# Study Guide: A Nanobody Against GrpE

The target is the GrpE protein from Flavobacteriaceae, 97 residues long here and possibly only one domain of the full protein. GrpE proteins are best known as nucleotide exchange factors that help Hsp70 chaperones cycle. The binder is a nanobody of 117 residues. Everything this guide says about structure or binding is computed inference, not observation.

Target sequence: MKEILNQLYEIEQKSIKNEITLFDRNLKRLFHEIEEQGFFIKNPIGEKFSELRTDIDATLMKDLGPKSKITKVLKPIIYKKEGTEVIIIQRGVAIVE

Starting binder sequence: QVQLVESGGGLVQAGGSLRLSCAASGIIFRRYDMAWYRQDPGKQRALVARIDDEGSTNYDDSVKGRFTISRDNAKNTVHLQMNSLKPEDTAVYYCNAKYIFRSLDYWGQGTQVTVSS

Here is the predicted structure of the unmutated complex.
Amino acid sequence: MKEILNQLYEIEQKSIKNEITLFDRNLKRLFHEIEEQGFFIKNPIGEKFSELRTDIDATLMKDLGPKSKITKVLKPIIYKKEGTEVIIIQRGVAIVE
Amino acid sequence: QVQLVESGGGLVQAGGSLRLSCAASGIIFRRYDMAWYRQDPGKQRALVARIDDEGSTNYDDSVKGRFTISRDNAKNTVHLQMNSLKPEDTAVYYCNAKYIFRSLDYWGQGTQVTVSS
């Protein structure tokens, strides 16, 4: 399941980078269907980073400080909702500067 | 940087009209559902009107027939035409953009609408 979700995310990112909107209805349906199954994908680009975060596997390009931010995302964060619980099934893989 | 900038608010007499505009930048506009919300002091924001990425509209019952939401994808703008204004329409109005693929929202700064008797 994670592998399928990572491919869906990559397709979305490529569509943004290349401004391709031809498949937007298909993407909208796919994201809707994964959310119906309890899966949520998050792109943490630009968010603050600190050692307290448990949802990111970070590569630090410099020492951590109050201005440390996620500058590149290699893999998104993926959540699974099961009843009232939210479980991280994939930590984001990111570069922090 | 994503920005939503509202304009067109102000003071108007009951029975009058206003047209609110929201200009979006930093997004692929056609990938967002657009909406207008209002906020009364001490209350949560409430949906007034919504227009989805395909142009389908939805309105709060209190504004049906008086307000019209529209979007211009070429200009990256959404509008709220407010006709037959009533004093109870007085509120701060916010532009909202909701991404169509997953949970992601942006908000404007708000514009004041005041309807006097």

The site lies mostly along target helices. The target's E12, S15, I16, D24, L27, K28 and F31 sit there, with E19, I20 and T21 in a loop between them and the strand residues I41 and N43 close by. It therefore mixes greasy surface with both acidic and basic charge.

In the starting model, CDR1 of the binder places R31 against target D24, CDR2 offers D53 and E54 to target K28 and R25, and CDR3 lays F101 over target L27 and F31. Each trial below edits the working design, meaning the best design so far.

## Trial 1

Does F101→L make this binder a weaker binder of the target?

Result: No, a stronger one is predicted, and L101 joins the working design. Position 101 is in CDR3. The binder's F101 packs on the target's E12, D24, L27, K28 and F31, and L101 keeps all of these except E12. Nearby, the binder's R102 now packs on target E12 and bonds to the backbone of target I41. In exchange, the CDR2 salt bridges from D53 and E54 disappear. Leucine is still nonpolar, which probably explains why the greasy contacts survive, but the contacts don't show why it should beat phenylalanine.

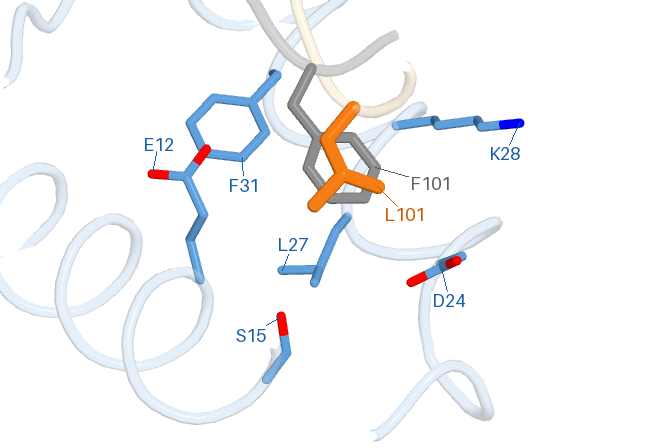
Close-up of F101→L with target residues E12, S15, D24, L27, K28 and F31; the old side chain is gray, the new one orange and the target blue. Each close-up shows one of several predicted models, with close polar atoms joined by dashes; a bond that most other predictions lack is treated as absent in the text.

## Trial 2

Identify the impact of R31→K on the binding strength of this binder.

Result: Predicted binding strength decreases by a large margin, so R31 stays. In CDR1, the binder's R31 forms a salt bridge with target D24. With K31, the model finds no placement it can trust, so there are no new contacts to compare. Lysine is also positively charged, so charge alone cannot account for the drop.

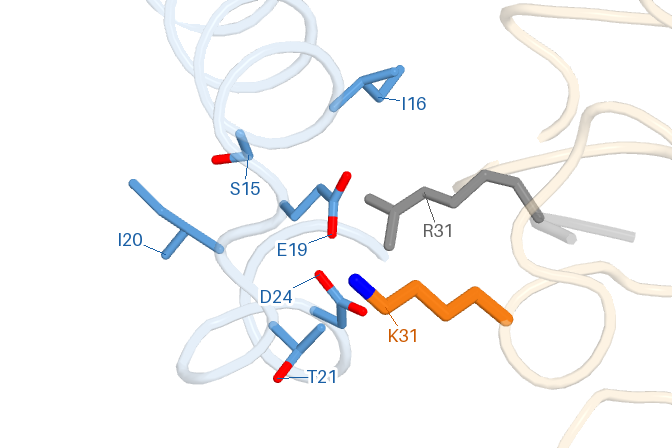
Close-up of R31→K with target residues S15, I16, E19, I20, T21 and D24.

## Trial 3

Would Y99→T disrupt binding to the target?

Result: No, it is predicted to enhance binding, and T99 is carried forward. The binder's Y99, in CDR3, hydrogen-bonds to target E12 and packs on it. T99 keeps the hydrogen bond and packs on target I16 instead. The whole pose shifts as well: the binder's I28 trades target I16 for E19 and T21, while L101 lets go of target D24 and K28. Threonine is smaller yet still has a hydroxyl, which may be why the polar contact lasts through the change.

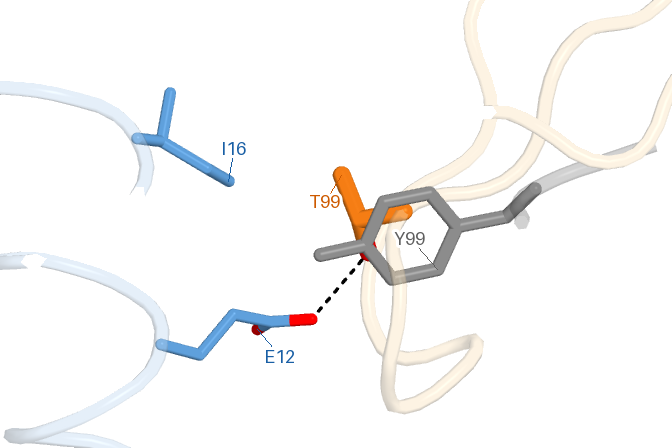
Close-up of Y99→T with target residues E12 and I16.

## Trial 4

Does R31→K, now tried in the shifted pose, make this binder a weaker binder of the target?

Result: Yes, weaker by prediction, though the fall is smaller than in Trial 2; R31 stays. Here the binder's R31 hydrogen-bonds to target S15 and to the backbone of I20, packs on T21 and D24, and has a salt bridge with D24. K31 keeps both hydrogen bonds and the salt bridge, and packs on target I16. Elsewhere, the binder's R30 gains a salt bridge with target E19, but T99 loses its hydrogen bond to E12. That loss may contribute, yet the contacts as a whole don't clearly explain the result.

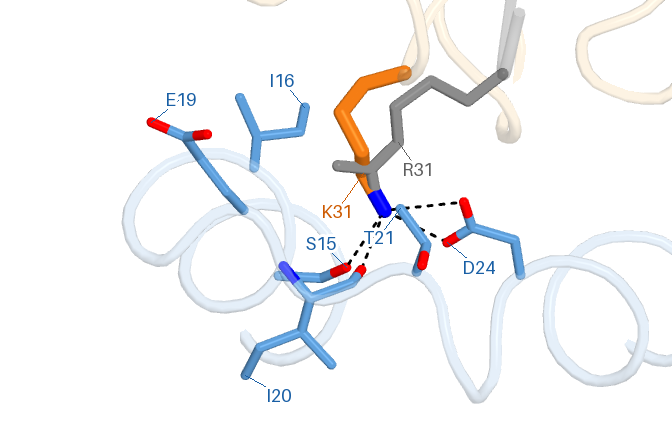
Close-up of R31→K with target residues S15, I16, E19, I20, T21 and D24.

## Trial 5

Identify the impact of Y32→W/S103→D on the binding strength of this binder.

Result: Predicted binding strength decreases greatly, and neither edit is kept. The binder's Y32, in CDR1, makes only marginal contact with target I16. S103, in CDR3, is busier: it hydrogen-bonds to target E12, packs on I41 and pairs backbone to backbone with N43. The edited version has no dependable pose. An aspartate at 103 would bring negative charge towards the acidic E12, a likely source of repulsion, but the two edits cannot be separated.

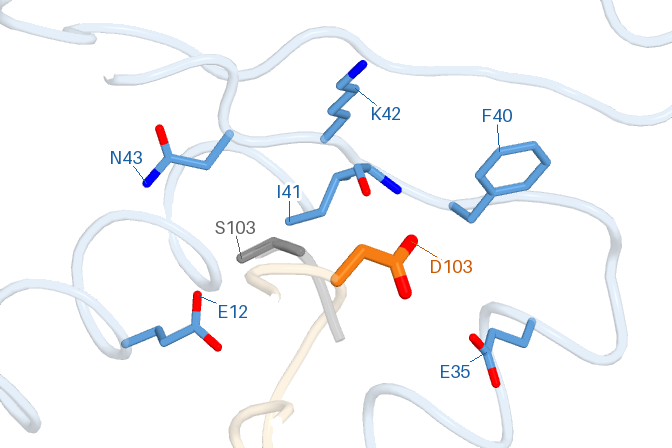
Close-up of S103→D, the variant laid onto the earlier design's pose, with target residues E12, E35, F40, I41, K42 and N43.

## Trial 6

Would D53→V/L101→K/R102→L/S103→N disrupt binding to the target?

Result: Yes, binding is predicted to be badly disrupted, and the working design is unchanged. Before the edits, the binder's D53 holds a salt bridge with target K28. L101 packs on the target's L8, E12, L27, F31 and I41, and its backbone hydrogen-bonds to E12. R102 is only lightly engaged, and S103 bonds to E12 and N43. Afterwards, none of the four has a position the model can vouch for. A charged lysine suits the greasy surroundings of position 101 poorly, which may matter, but four edits share the outcome.

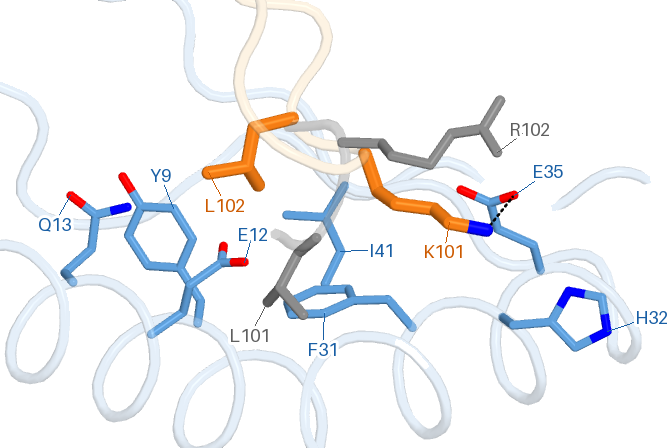
Close-up of L101→K and R102→L with target residues Y9, E12, Q13, F31, H32, E35 and I41.

## Trial 7

Does R31→K/D53→S/E54→D/L101→F make this binder a weaker binder of the target?

Result: No, a stronger one is predicted, and all four edits are carried forward. The binder's K31 keeps the hydrogen bonds to target S15 and the I20 backbone, and the salt bridge with D24. S53 gives up its predecessor's salt bridge with target K28, but the neighboring D52 picks one up. D54 keeps the salt bridge with target R25. F101 still covers the target's L8, E12, L27 and F31, losing only I41. The charge pairing with K28 is thus handed over rather than lost, which may help. Lysine at 31 did poorly alone, so its success here seems to depend on its companions.

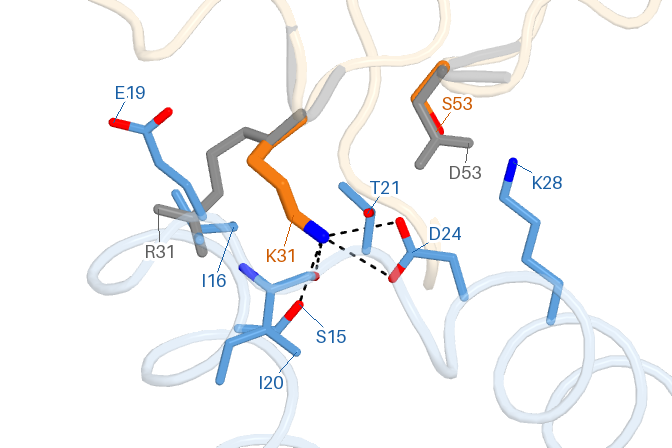
Close-up of R31→K and D53→S, the old binder laid onto the new pose, with target residues S15, I16, E19, I20, T21, D24 and K28.

## Trial 8

Identify the impact of I28→F/S53→T on the binding strength of this binder.

Result: Predicted binding strength increases, and both edits are carried forward. In CDR1, the binder's I28 packs on target I16 and E19, whereas F28 reaches only E19. In CDR2, S53 has little to hold, while T53 hydrogen-bonds to target K28. F101 also spreads onto target Y9 and L30, although T99 and S103 lose their hydrogen bonds to E12. The new polar contact with K28 is a plausible benefit, but neither edit was tested alone.

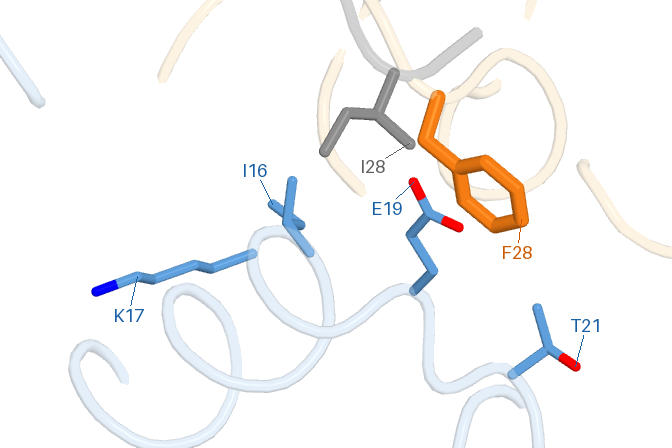
Close-up of I28→F with target residues I16, K17, E19 and T21.

## Trial 9

Would F28→G/D33→E disrupt binding to the target?

Result: No, it is predicted to enhance binding, and G28 and E33 enter the working design. The binder's F28 packs on target E19; G28 has no side chain to do so, but its backbone hydrogen-bonds to that same residue. D33, also in CDR1, has a salt bridge with target K28, and E33 makes no lasting contact. Around them, Q1 packs on target I45, R30 packs on T21, and S103 regains its hydrogen bond to E12. An aromatic ring gains little from a charged glutamate, so losing it may cost little. How the credit divides is unknown.

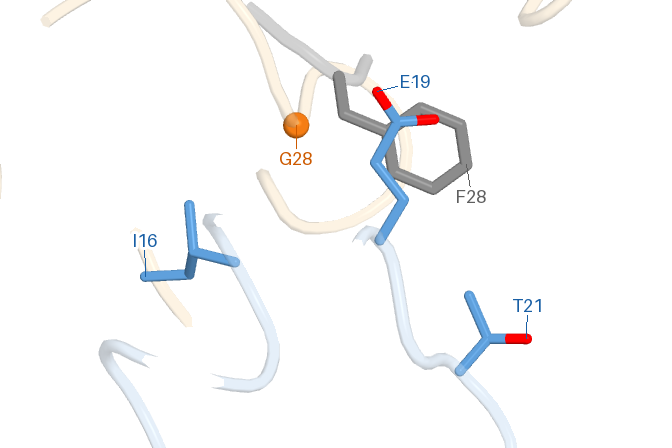
Close-up of F28→G with target residues I16, E19 and T21.

## Trial 10

Does K31→Y/D54→E/T99→H/F101→I make this binder a weaker binder of the target?

Result: Yes, far weaker by prediction, and none of the edits is kept. The binder's K31 bonds to target S15 and the I20 backbone and forms a salt bridge with D24. D54 is only close to K28, and T99 packs on I16. F101 packs on the target's L8, E12, L27, L30, F31 and I34. With the edits in, the predicted arrangement is too uncertain to read. Tyrosine lacks the positive charge that pairs with D24, one likely cost among four changes.

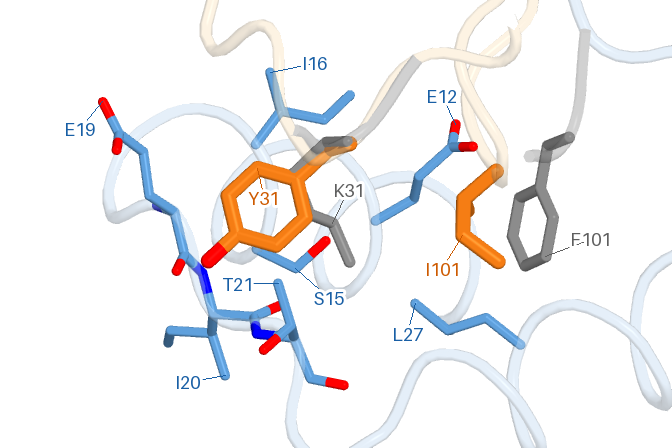
Close-up of F101→I and K31→Y, the variant laid onto the earlier design's pose, with target residues E12, S15, I16, E19, I20, T21 and L27.

## Trial 11

Identify the impact of D52→L/I100→V/S103→F/L104→Q on the binding strength of this binder.

Result: Predicted binding strength decreases severely, and the working design stands. The binder's D52, in CDR2, has a salt bridge with target K28. In CDR3, I100 packs on D24, L27 and K28, S103 hydrogen-bonds to E12 and Q13, and L104 packs on N43. No reliable pose emerges for the variant. Leucine at 52 cannot form a salt bridge and phenylalanine at 103 has no hydroxyl, so either could hurt, but the trial doesn't say which does.

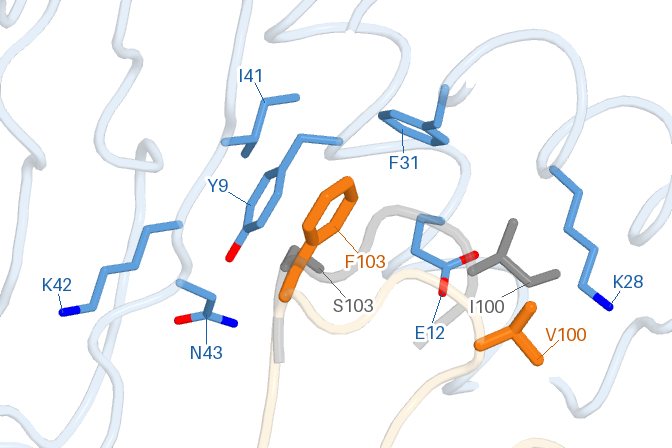
Close-up of S103→F and I100→V with target residues Y9, E12, K28, F31, I41, K42 and N43.

## Trial 12

Would I100→Y/F101→S disrupt binding to the target?

Result: Yes, binding is predicted to be strongly disrupted, and both edits are dropped. The binder's Y100 keeps every contact I100 had, with target E12, D24, L27 and K28. S101 is different: it adds a hydrogen bond to E12 but packs only on F31, leaving the target's L8, L27, L30 and I34. Serine is small and polar, so it probably fills this greasy patch badly. The contacts point towards position 101, though the edits came as a pair.

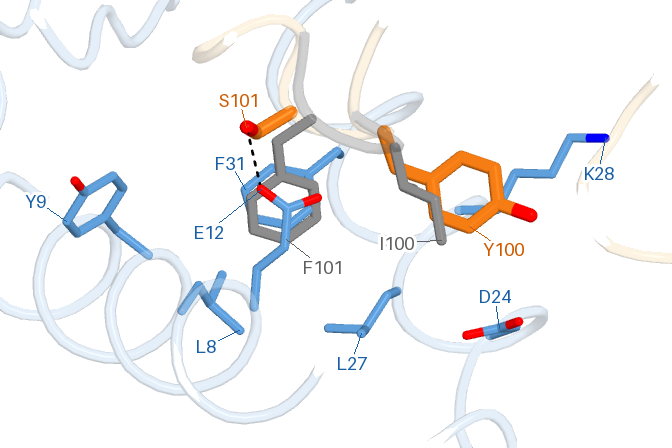
Close-up of F101→S and I100→Y with target residues L8, Y9, E12, D24, L27, K28 and F31.

## Trial 13

Does R102→A make this binder a weaker binder of the target?

Result: Yes, weaker by prediction, so R102 stays. In CDR3, the binder's R102 packs on target F31, and A102 still does. T53 even gains a hydrogen bond to target D24, while F101 loses I34. Alanine is shorter and uncharged, so it may offer less to this partly acidic surface, but the listed contacts account for little of the drop.

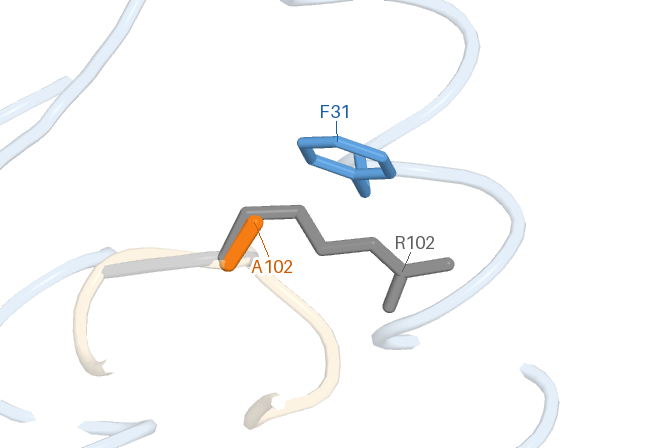
Close-up of R102→A with target residue F31.

## Trial 14

Identify the impact of G28→I/K31→R on the binding strength of this binder.

Result: Predicted binding strength decreases by a wide margin, and G28 and K31 remain. The binder's I28 packs on target K17 and E19 but loses the backbone hydrogen bond to E19. R31 is well connected, bonding to S15 and the I20 backbone and keeping the salt bridge with D24. Further off, I100 loses its backbone hydrogen bond to E12. Those lost bonds may count, yet the rich contacts at 31 leave much of the fall unexplained.

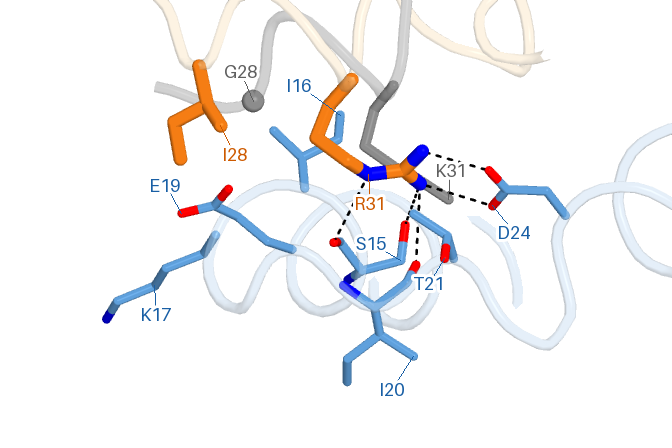
Close-up of K31→R and G28→I with target residues S15, I16, K17, E19, I20, T21 and D24.

## Trial 15

Would I27→D/R102→G disrupt binding to the target?

Result: Yes, binding is predicted to be weakened, and neither edit is kept. The binder's I27, in CDR1, packs on target E19; D27 has no steady contact. R102 packs on F31, whereas G102 merely comes near E12 and I41. Aspartate beside E19 sets like charges together, a probable penalty, and Trial 13 already showed that trimming R102 alone is unfavorable.

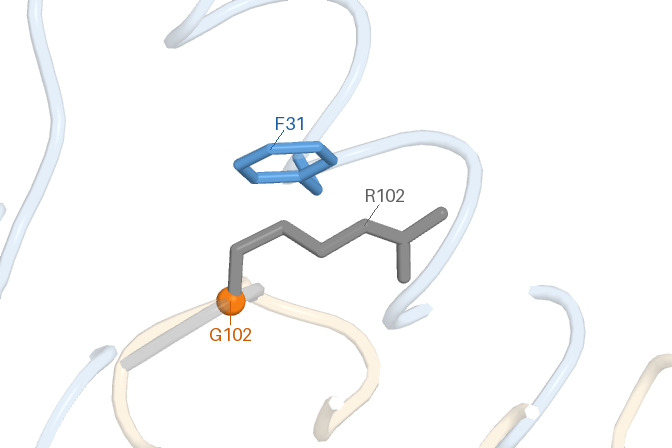
Close-up of R102→G with target residue F31.

## Trial 16

Does S103→I make this binder a weaker binder of the target?

Result: Yes, much weaker by prediction, and S103 stays. The binder's S103 packs on target Y9, hydrogen-bonds to E12 and Q13, and pairs through its backbone with N43. I103 packs on F31, I41 and N43 but loses all those hydrogen bonds. F101 also slips off L30 and I34. The isoleucine side chain cannot hydrogen-bond, so its extra greasy contact probably fails to repay the polar loss. As a single edit, this ties the drop to position 103.

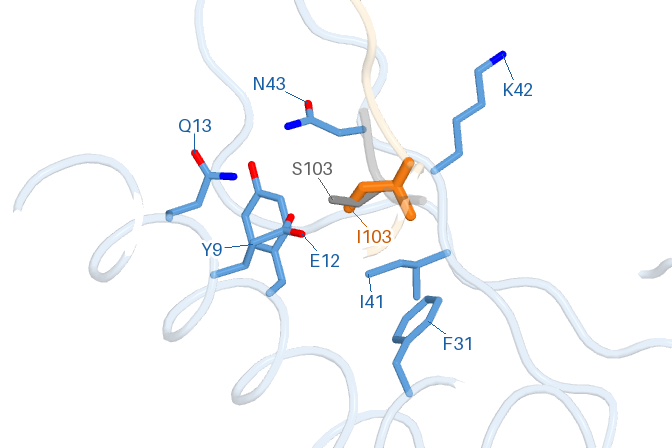
Close-up of S103→I with target residues Y9, E12, Q13, F31, I41, K42 and N43.

## Trial 17

Identify the impact of R30→S/T99→H/I100→F/F101→Y on the binding strength of this binder.

Result: Predicted binding strength decreases sharply, and all four edits are rejected. The binder's R30 packs on target T21, T99 on I16, and I100 on D24, L27 and K28, while F101 spans the greasy patch from L8 to I34. The variant gives no trustworthy pose. Tyrosine would bring a polar hydroxyl to that patch, a possible handicap, but the trial can't isolate it.

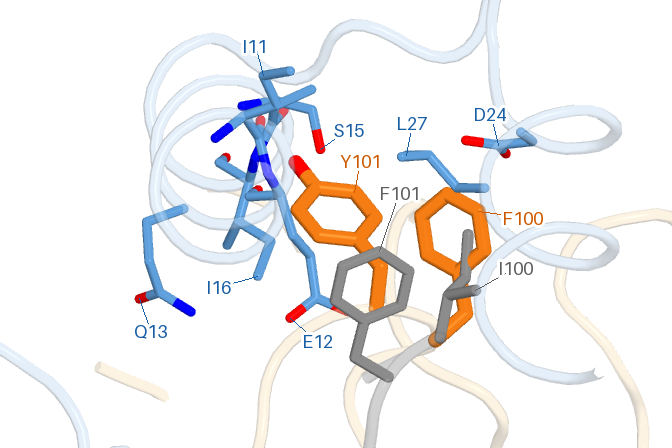
Close-up of F101→Y and I100→F, the variant laid onto the earlier design's pose, with target residues I11, E12, Q13, S15, I16, D24 and L27.

## The final design

The best design is the one reached in Trial 9, predicted to bind far more strongly than the start. It differs by I28→G, R31→K, D33→E, D53→T, E54→D and Y99→T; position 101 went to leucine and came back to phenylalanine.

Final binder sequence: QVQLVESGGGLVQAGGSLRLSCAASGIGFRKYEMAWYRQDPGKQRALVARIDTDGSTNYDDSVKGRFTISRDNAKNTVHLQMNSLKPEDTAVYYCNAKTIFRSLDYWGQGTQVTVSS

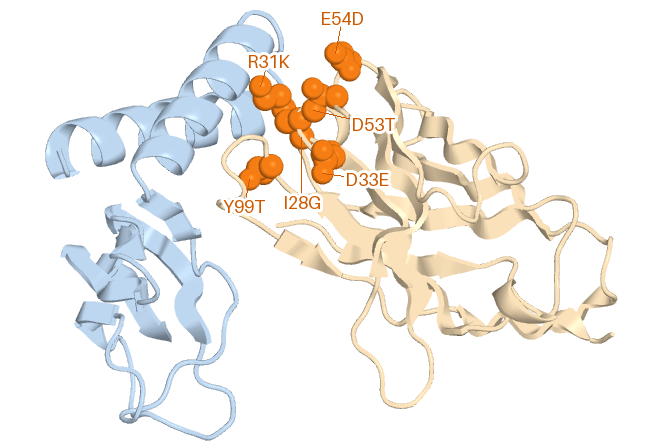
The whole final complex, with the target pale blue, the binder pale orange and the side chains that differ from the start as orange spheres.

## What this target wants from a binder

The predictions favor a CDR3 centered on a large nonpolar side chain at 101, covering the target's L8, L27, L30, F31 and I34. Phenylalanine and leucine both served; lysine, serine, isoleucine and tyrosine appeared only in losing combinations. Beside it, S103 looks best left small and able to hydrogen-bond to target E12 and Q13, since isoleucine alone was costly. R102 is also worth keeping, as alanine alone was unfavorable. Threonine suits 99, and isoleucine at 100 has no proven replacement.

In CDR1, position 31 calls for positive charge facing target D24, but whether arginine or lysine is better depends on the surrounding design. Glycine at 28 fits the current pose through its backbone bond to E19. In CDR2, an acid at 52 and a threonine at 53 both engage target K28.

What to avoid, with less certainty where edits came together, is added negative charge near target E12 or E19, and polar or charged side chains in the greasy patch. Matching contacts are no guarantee either: lysine at 31 kept its main bonds in Trial 4 and still lost ground.